# Nanobody substitutions against a HigB family toxin

The target is a HigB family toxin from a type II toxin-antitoxin system in Flavobacteriaceae, and the binder is a nanobody. All structures and changes in binding described here come from computational prediction, not from measurement.

Target sequence: MRLTNKKILEKLKRKNRGNIPLTKAIDQLIKDINDNNWKNQTELNKTRKDADNVHSDGFYFFNINIHRTMILIEFDDNEATAV

Starting nanobody: QVQLVESGGGLVQTGDSLRLSCAASGRTSGTLMLGWFRQAPGKERELVAAIFLRSGSTYYADFAKGRFTISRDNAKNMLYLRMSSLKPEDTAVYYCAALSLRRVGGRKEYIWYWGQGTQVTVSS

Folding the sequences together gives this model.
Amino acid sequence: MRLTNKKILEKLKRKNRGNIPLTKAIDQLIKDINDNNWKNQTELNKTRKDADNVHSDGFYFFNINIHRTMILIEFDDNEATAV
Amino acid sequence: QVQLVESGGGLVQTGDSLRLSCAASGRTSGTLMLGWFRQAPGKERELVAAIFLRSGSTYYADFAKGRFTISRDNAKNMLYLRMSSLKPEDTAVYYCAALSLRRVGGRKEYIWYWGQGTQVTVSS
């Protein structure tokens, strides 16, 4: 799915460049979003069990070590936006 | 443009309750989420609680569950955070925030608006 506003995730990586587990987890999140075309939450959770169900409006939290990243997912548009 | 002004912060003791208020003004059409964030010295800003405006559903961070309640008075354009059982670890600047969607030239633009913050200090 297309990931937009990725600069937020890249900024988090730059702020934490000595934290290799964190930067690897961010890269893996980006890869998982780009490599998949999730149709619904069930498919999303098959790939990313850490996706915390925010319940509505398409907002999802992903655990990246101790950080939580909010992604707006529009399944019908095959688009994810880092917010 | 959305303007957000927080109030209600202060110095309290462990176990106290406190209610934060946020007055919203300006153009509020396109707002997707209203929320409270906090930032302690030397830490990243973190989400405390949110209301998602399309559904009306709420979200709470794990540290806030059972202690904090987010609420909204739509008629007054007010957002509230009631905090109870406060701990020294809750000491932070608390920010009201809005996430808005605007369309500029047919493009979606996602914009965060922030208040200036209100200090909450919880002494042991």

Numbering runs sequentially along each chain, with no antibody scheme.

The starting design lies across the target's strands. Its CDR1 residues Leu32 and Met33 touch target Phe59 and Met70 respectively, while framework Leu47 rests on target Phe61. CDR2 hydrogen-bonds to the loop carrying target Ser56 and Asp57 and covers nearby hydrophobic side chains. CDR3 reaches target Leu72, Thr81 and Val83 and forms a salt bridge with target Glu74.

Each candidate is built on and compared with the template, the best design so far.

## 1. Tyr110→Phe

Binder Tyr110, in CDR3, lies against target Leu72 and Thr81. With Phe in its place, the candidate ranks about level, and the template stays. The ring keeps both contacts, suggesting that the hydroxyl adds little in this pose.

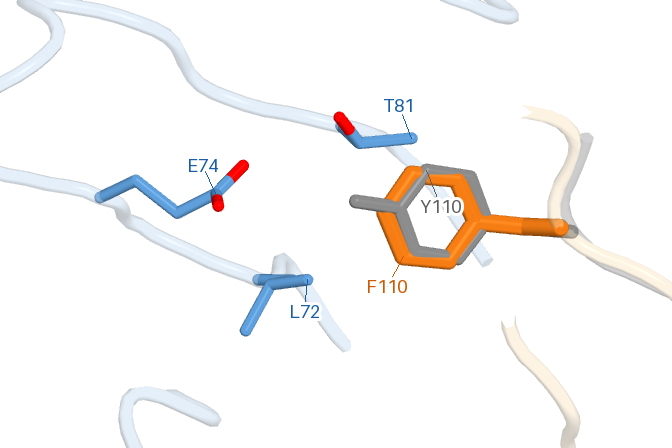
Tyr110→Phe beside target Leu72, Glu74 and Thr81, with the old side chain gray, the new one orange and target residues blue. Each close-up shows one of several predicted models, with close polar atoms joined by dashes; some don't hold up in repeat predictions, and the text doesn't count them.

## 2. Phe52→Arg and Tyr59→Trp

In CDR2, Phe52 touches target Val54, Asp57 and Phe59, while Tyr59 covers target Val54 and Phe61 and hydrogen-bonds to target Arg68. The candidate is a poorer predicted binder and is dropped. It has no reliable pose to inspect. A charge on this hydrophobic patch could be costly, as could the bulkier ring.

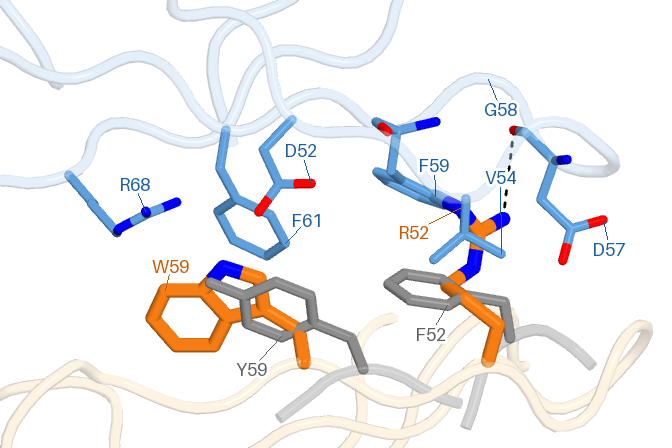
Phe52→Arg and Tyr59→Trp near target Val54, Asp57, Phe59, Phe61 and Arg68.

## 3. Phe52→Tyr and Leu53→Ser

Binder Phe52 sits on target Val54, Asp57 and Phe59, and neighboring Leu53 makes a backbone hydrogen bond to target Asp57. This pair comes out behind in the prediction, leaving the template in place. The binding pose is uncertain. Both substitutions add polarity, which may disturb CDR2 packing, but their effects cannot be separated.

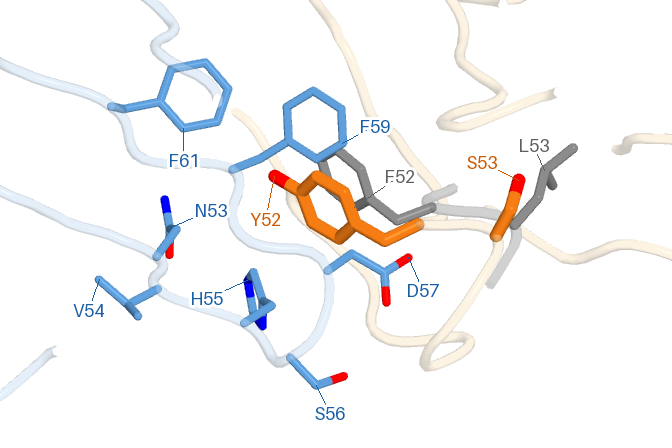
Phe52→Tyr and Leu53→Ser near target Val54, His55, Ser56, Asp57 and Phe59.

## 4. Leu99→Phe and Lys108→Arg

In CDR3, Leu99 contacts target Phe59 and Val83, and Lys108 pairs with target Glu74. The ranking hardly moves, so neither substitution is kept.

Phe99 takes over the same contacts, while Arg108 forms its salt bridges with target Asp77 and Glu79. At target Met70, binder Phe52 gains a contact and Trp112 loses one. The candidate appears to trade interactions of similar value.

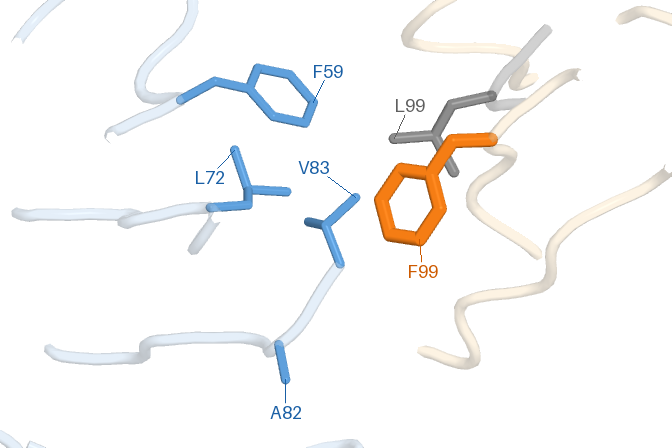
Leu99→Phe beside target Phe59, Leu72 and Val83.

## 5. Leu53→Val and Ser57→Thr

Binder Leu53 bonds to target Asp57 through its backbone, and binder Ser57 hydrogen-bonds to target Ser56. The prediction puts the candidate roughly even with the template, which is retained. Both bonds survive, as one might expect: Val offers the same backbone, and Thr still has a hydroxyl.

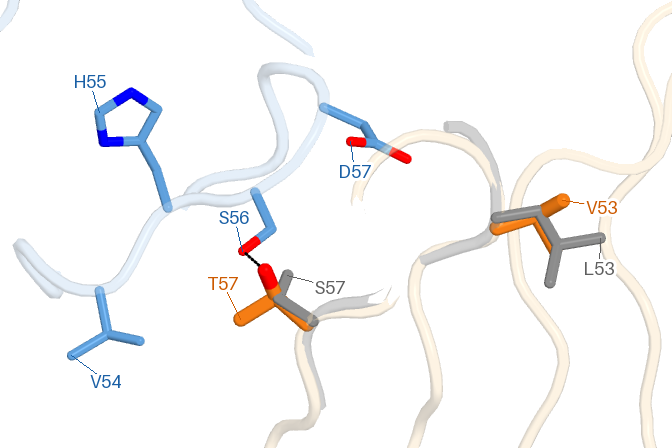
Ser57→Thr and Leu53→Val near target Val54, His55, Ser56 and Asp57.

## 6. Ser55→Asp

Binder Ser55, in CDR2, hydrogen-bonds to target Asp57 through both backbone and side chain. Asp here gives a far better predicted binder, and the candidate becomes the template.

Asp55 leaves target Asp57 to rest against target His55 and hydrogen-bond with it. Binder Ser57 also bonds to that histidine, Tyr59 bonds to target Asp52, and framework Glu44 reaches target His67. Some contacts go, including those of binder Phe52 and the Arg54 backbone with target Asp57, and of Leu32 with target Phe59. The new carboxylate is probably repelled by the target's aspartate and well matched to its histidine, settling CDR2 into a different position.

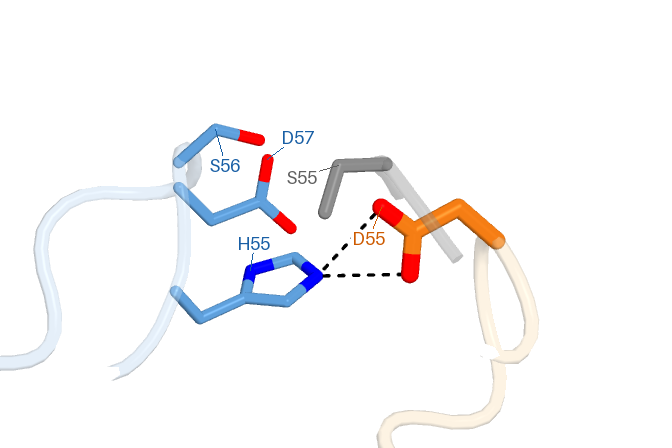
Ser55→Asp beside target His55, Ser56 and Asp57.

## 7. Tyr59→Leu and Leu99→Tyr

Binder Tyr59 covers target Val54 and Phe61 and hydrogen-bonds to target Asp52 and Arg68, while Leu99 touches target Phe59. Together the substitutions rank higher, and both are carried forward.

Leu59 keeps the hydrophobic contacts without the hydrogen bonds, and Tyr99 spans target Phe59 and Val83. Binder Glu44 moves from target His67 to a salt bridge with target Lys15, Lys108 adds one with target Asp77, and Leu32 regains target Phe59. Binder Leu47 and Phe52 lose touch with target Phe61 and Val54 respectively. A smaller residue on one side and a larger one on the other may seat the nanobody better, though neither can be credited alone.

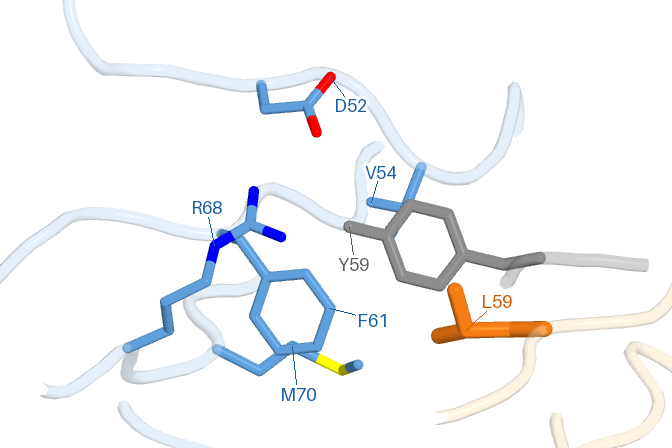
Tyr59→Leu near target Asp52, Val54, Phe61 and Arg68.

## 8. Phe52→Trp and Lys108→Pro

Binder Phe52 now lies against target His55 and Phe59, and Lys108 forms salt bridges with target Glu74, Asp77 and Glu79. The candidate falls far behind in the prediction and is discarded.

Trp52 keeps the old ring's partners, but Pro108 makes no lasting contact. Losing the charge beside the acidic cluster is a plausible cause, although proline could also distort CDR3 and the larger Trp may contribute.

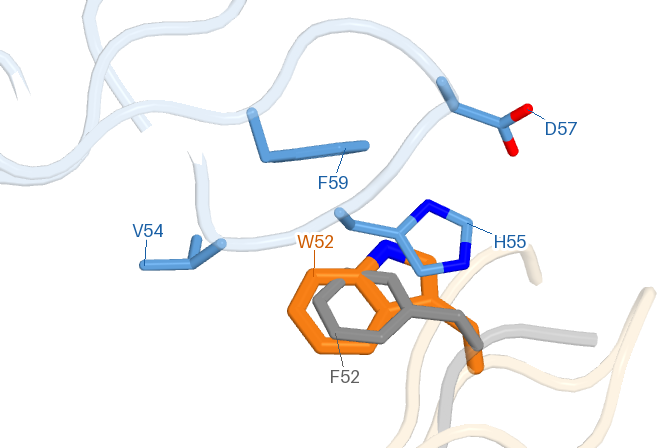
Phe52→Trp near target Val54, His55, Asp57 and Phe59.

## 9. Tyr99→Leu and Lys108→Arg

Binder Tyr99 spans target Phe59 and Val83, while Lys108 faces target Glu74, Asp77 and Glu79. This combination ranks lower, so the template holds.

Leu99 touches the same residues as Tyr. Arg108 keeps the salt bridges with target Asp77 and Glu79 but merely rests against Glu74, with which binder Tyr110 loses its hydrogen bond and packing. New framework contacts, Glu44 with target Leu12 and Leu47 with target Phe61, apparently do not compensate. The cost could lie in the weaker hold on target Glu74 or in the missing ring at binder position 99.

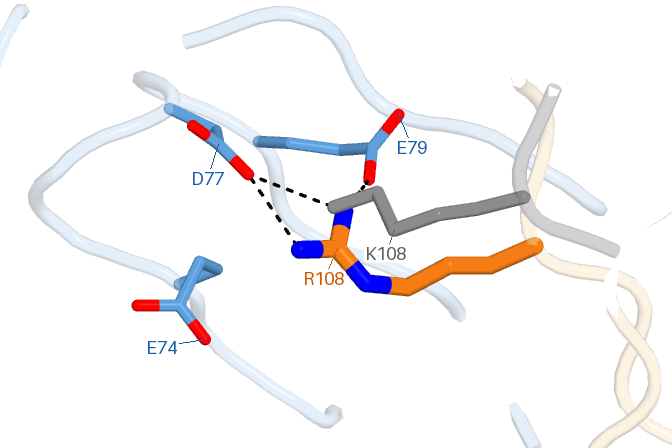
Lys108→Arg beside target Glu74, Asp77 and Glu79.

## 10. Phe52→Leu and Arg54→Glu

Binder Phe52 contacts target His55 and Phe59. Binder Arg54 hydrogen-bonds to target Ser56 and forms a salt bridge with target Asp57. The result is a much poorer predicted binder, which is not kept.

No dependable pose emerges. Glu would put a negative charge beside the target's aspartate, and Leu would remove an aromatic surface, so either could be responsible.

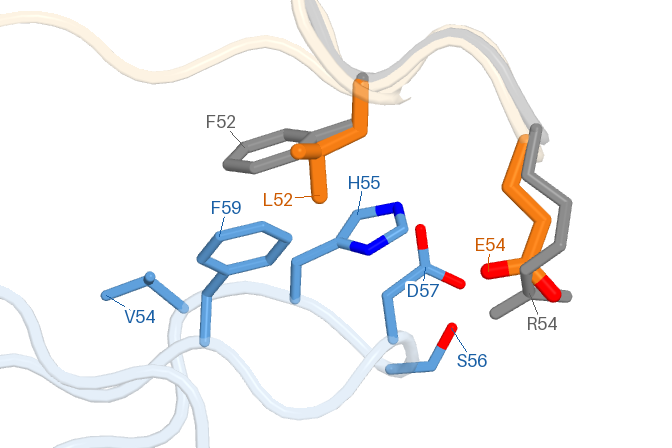
Arg54→Glu and Phe52→Leu, laid onto the template's pose, near target His55, Ser56, Asp57 and Phe59.

## 11. Lys108→Gly and Tyr110→Lys

Binder Lys108 pairs with target Glu74, Asp77 and Glu79, while Tyr110 touches target Leu72 and Glu74 and hydrogen-bonds to the latter. The candidate ranks far lower, and the template is unchanged.

Gly108 has no stable partner. Lys110 still touches target Leu72 and forms a salt bridge with Glu74. The relocated charge seems a poor exchange for both the ring and the wider reach of Lys108.

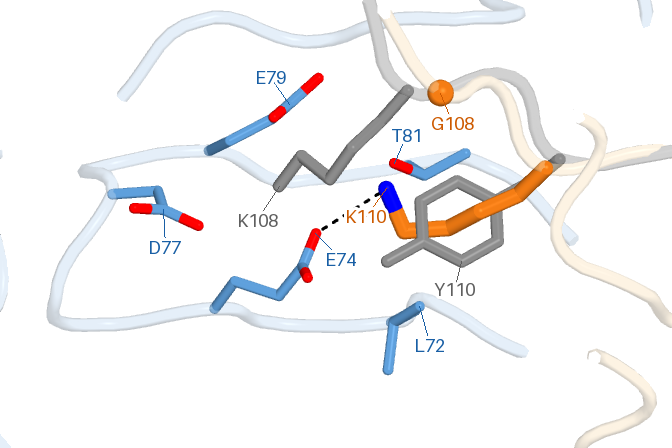
Tyr110→Lys and Lys108→Gly near target Leu72, Glu74, Asp77, Glu79 and Thr81.

## 12. Phe52→Arg and Leu59→Tyr

Binder Phe52 rests on target His55 and Phe59, and Leu59 on target Val54 and Phe61. In the prediction this pair comes out far behind, and it is set aside.

The model cannot place it reliably. Earlier templates dock with Tyr59, which points suspicion at Arg52, also present in the poorly placed candidate 2. That substitution is never tested alone, however.

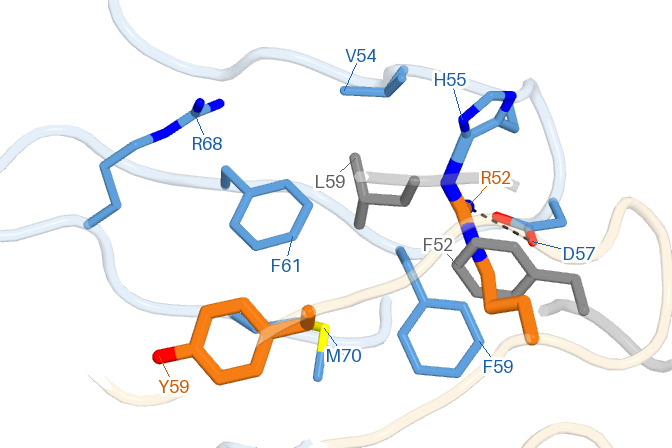
Phe52→Arg and Leu59→Tyr near target Val54, His55, Phe59 and Phe61.

## 13. Met33→Phe and Thr58→Pro

Met33, in CDR1, touches target Phe59, while Thr58, in CDR2, has no consistent target contact. The candidate comes out ahead in the prediction and takes over as the template.

Phe33 reaches both target Phe59 and Met70, and Pro58 remains out of contact. Binder Tyr110 stops packing against target Glu74. The ring may fill the hydrophobic surface more fully, while proline may stiffen CDR2; their shares are unknown.

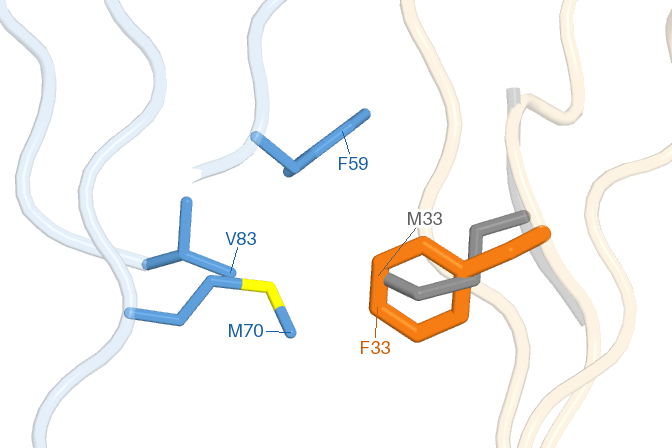
Met33→Phe beside target Phe59, Met70 and Val83.

## 14. Tyr110→Phe and Trp112→Met

In CDR3, Tyr110 lies on target Leu72 and hydrogen-bonds to target Glu74, and Trp112 touches target Val83. The pair makes a better predicted binder, and both substitutions enter the template.

Phe110 gives up the hydrogen bond but lies against target Leu72, Glu74 and Thr81. Met112 only grazes target Val83. Since Phe110 alone makes little difference in candidate 1, any benefit from it probably depends on context, perhaps on room freed by removing the Trp.

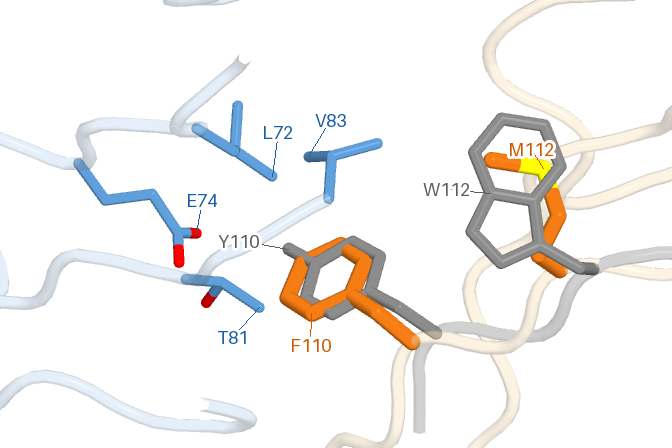
Tyr110→Phe and Trp112→Met near target Leu72, Glu74, Thr81 and Val83.

## 15. Phe33→Asn and Arg54→Lys

Binder Phe33 now covers target Phe59, Met70 and Val83. Binder Arg54 hydrogen-bonds to target Ser56 and lies along target Asp57 in a salt bridge. These substitutions rank much lower and are not adopted.

The pose is too uncertain to read. Small, polar Asn seems ill suited to the hydrophobic patch, and Lys, though still positive, may not reproduce arginine's hydrogen bonding.

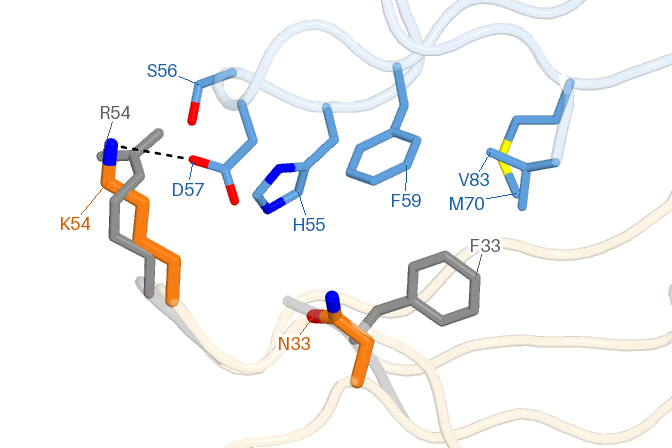
Arg54→Lys and Phe33→Asn near target Ser56, Asp57, Phe59, Met70 and Val83.

## 16. Asp55→Ser and Ser57→Tyr

Binder Asp55 and Ser57 both hydrogen-bond to target His55, and Asp55 also rests against it. The candidate is a far poorer predicted binder, so the template stands.

No trustworthy pose results. Restoring Ser55 reverses the substitution behind the large gain in candidate 6, which likely explains part of the drop. Bulky Tyr57 may also crowd the histidine.

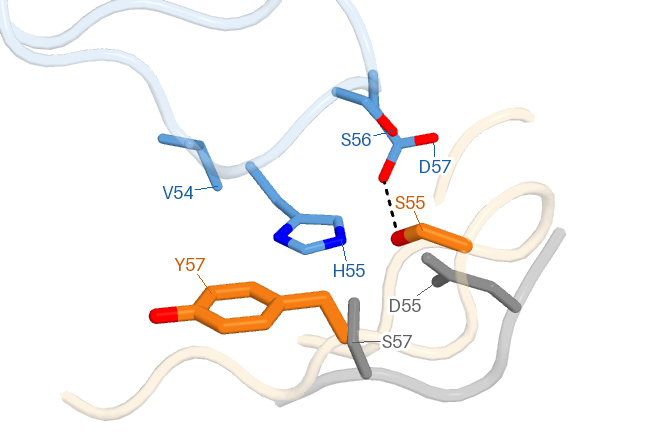
Asp55→Ser and Ser57→Tyr near target Val54, His55, Ser56 and Asp57.

## 17. Phe33→Gln and Phe110→Leu

Binder Phe33 contacts target Phe59, Met70 and Val83, while Phe110 contacts target Leu72, Glu74 and Thr81. The prediction leaves this candidate far behind the template, and it is dropped.

Its placement is unresolved, so no new contacts can be assigned. Removing both rings plausibly thins the packing across the strands, and Gln puts a polar group on a hydrophobic surface.

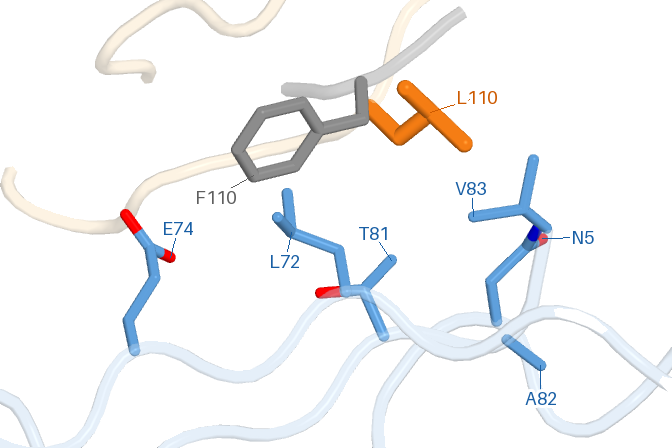
Phe110→Leu near target Leu72, Glu74, Thr81 and Val83.

## The best design

Candidate 14 is the best overall, a far better predicted binder than the starting design, with a confidently modelled interface. It carries Met33→Phe, Ser55→Asp, Thr58→Pro, Tyr59→Leu, Leu99→Tyr, Tyr110→Phe and Trp112→Met.

Final sequence: QVQLVESGGGLVQTGDSLRLSCAASGRTSGTLFLGWFRQAPGKERELVAAIFLRDGSPLYADFAKGRFTISRDNAKNMLYLRMSSLKPEDTAVYYCAAYSLRRVGGRKEFIMYWGQGTQVTVSS

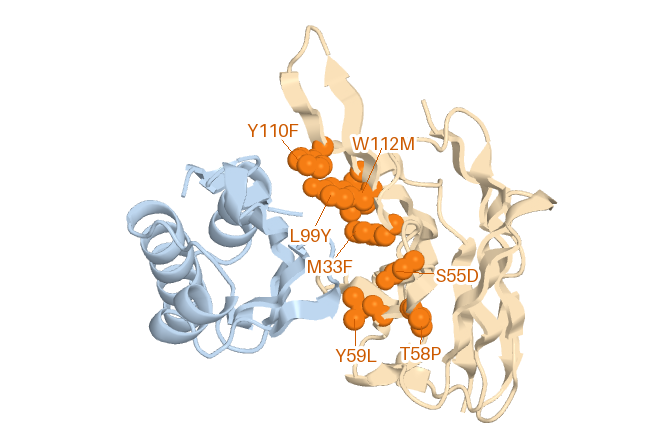
The whole final complex, with the target pale blue, the binder pale orange and side chains that differ from the start as orange spheres.

## What this target wants

The predictions favor a hydrophobic center around target Phe59, covered by binder Leu32 and the rings of Phe33, Phe52 and Tyr99. Binder Leu47 and Leu59 extend this packing to target Phe61, and Phe110 to target Leu72 and Thr81.

Around that center, they favor matched polar partners. The clearest is Asp at binder position 55, facing target His55 with support from Ser57; it is the only gain traced to a single substitution. Binder Arg54 pairs with target Asp57, Lys108 with the acidic cluster around target Glu74 and Asp77, and framework Glu44 with target Lys15.

The predictions disfavor candidates that put polar residues at binder position 33, replace Phe52 or Arg54, remove the positive charge at 108, or lose the ring at 110. These warnings all come from paired substitutions, so the contribution of each position remains an inference.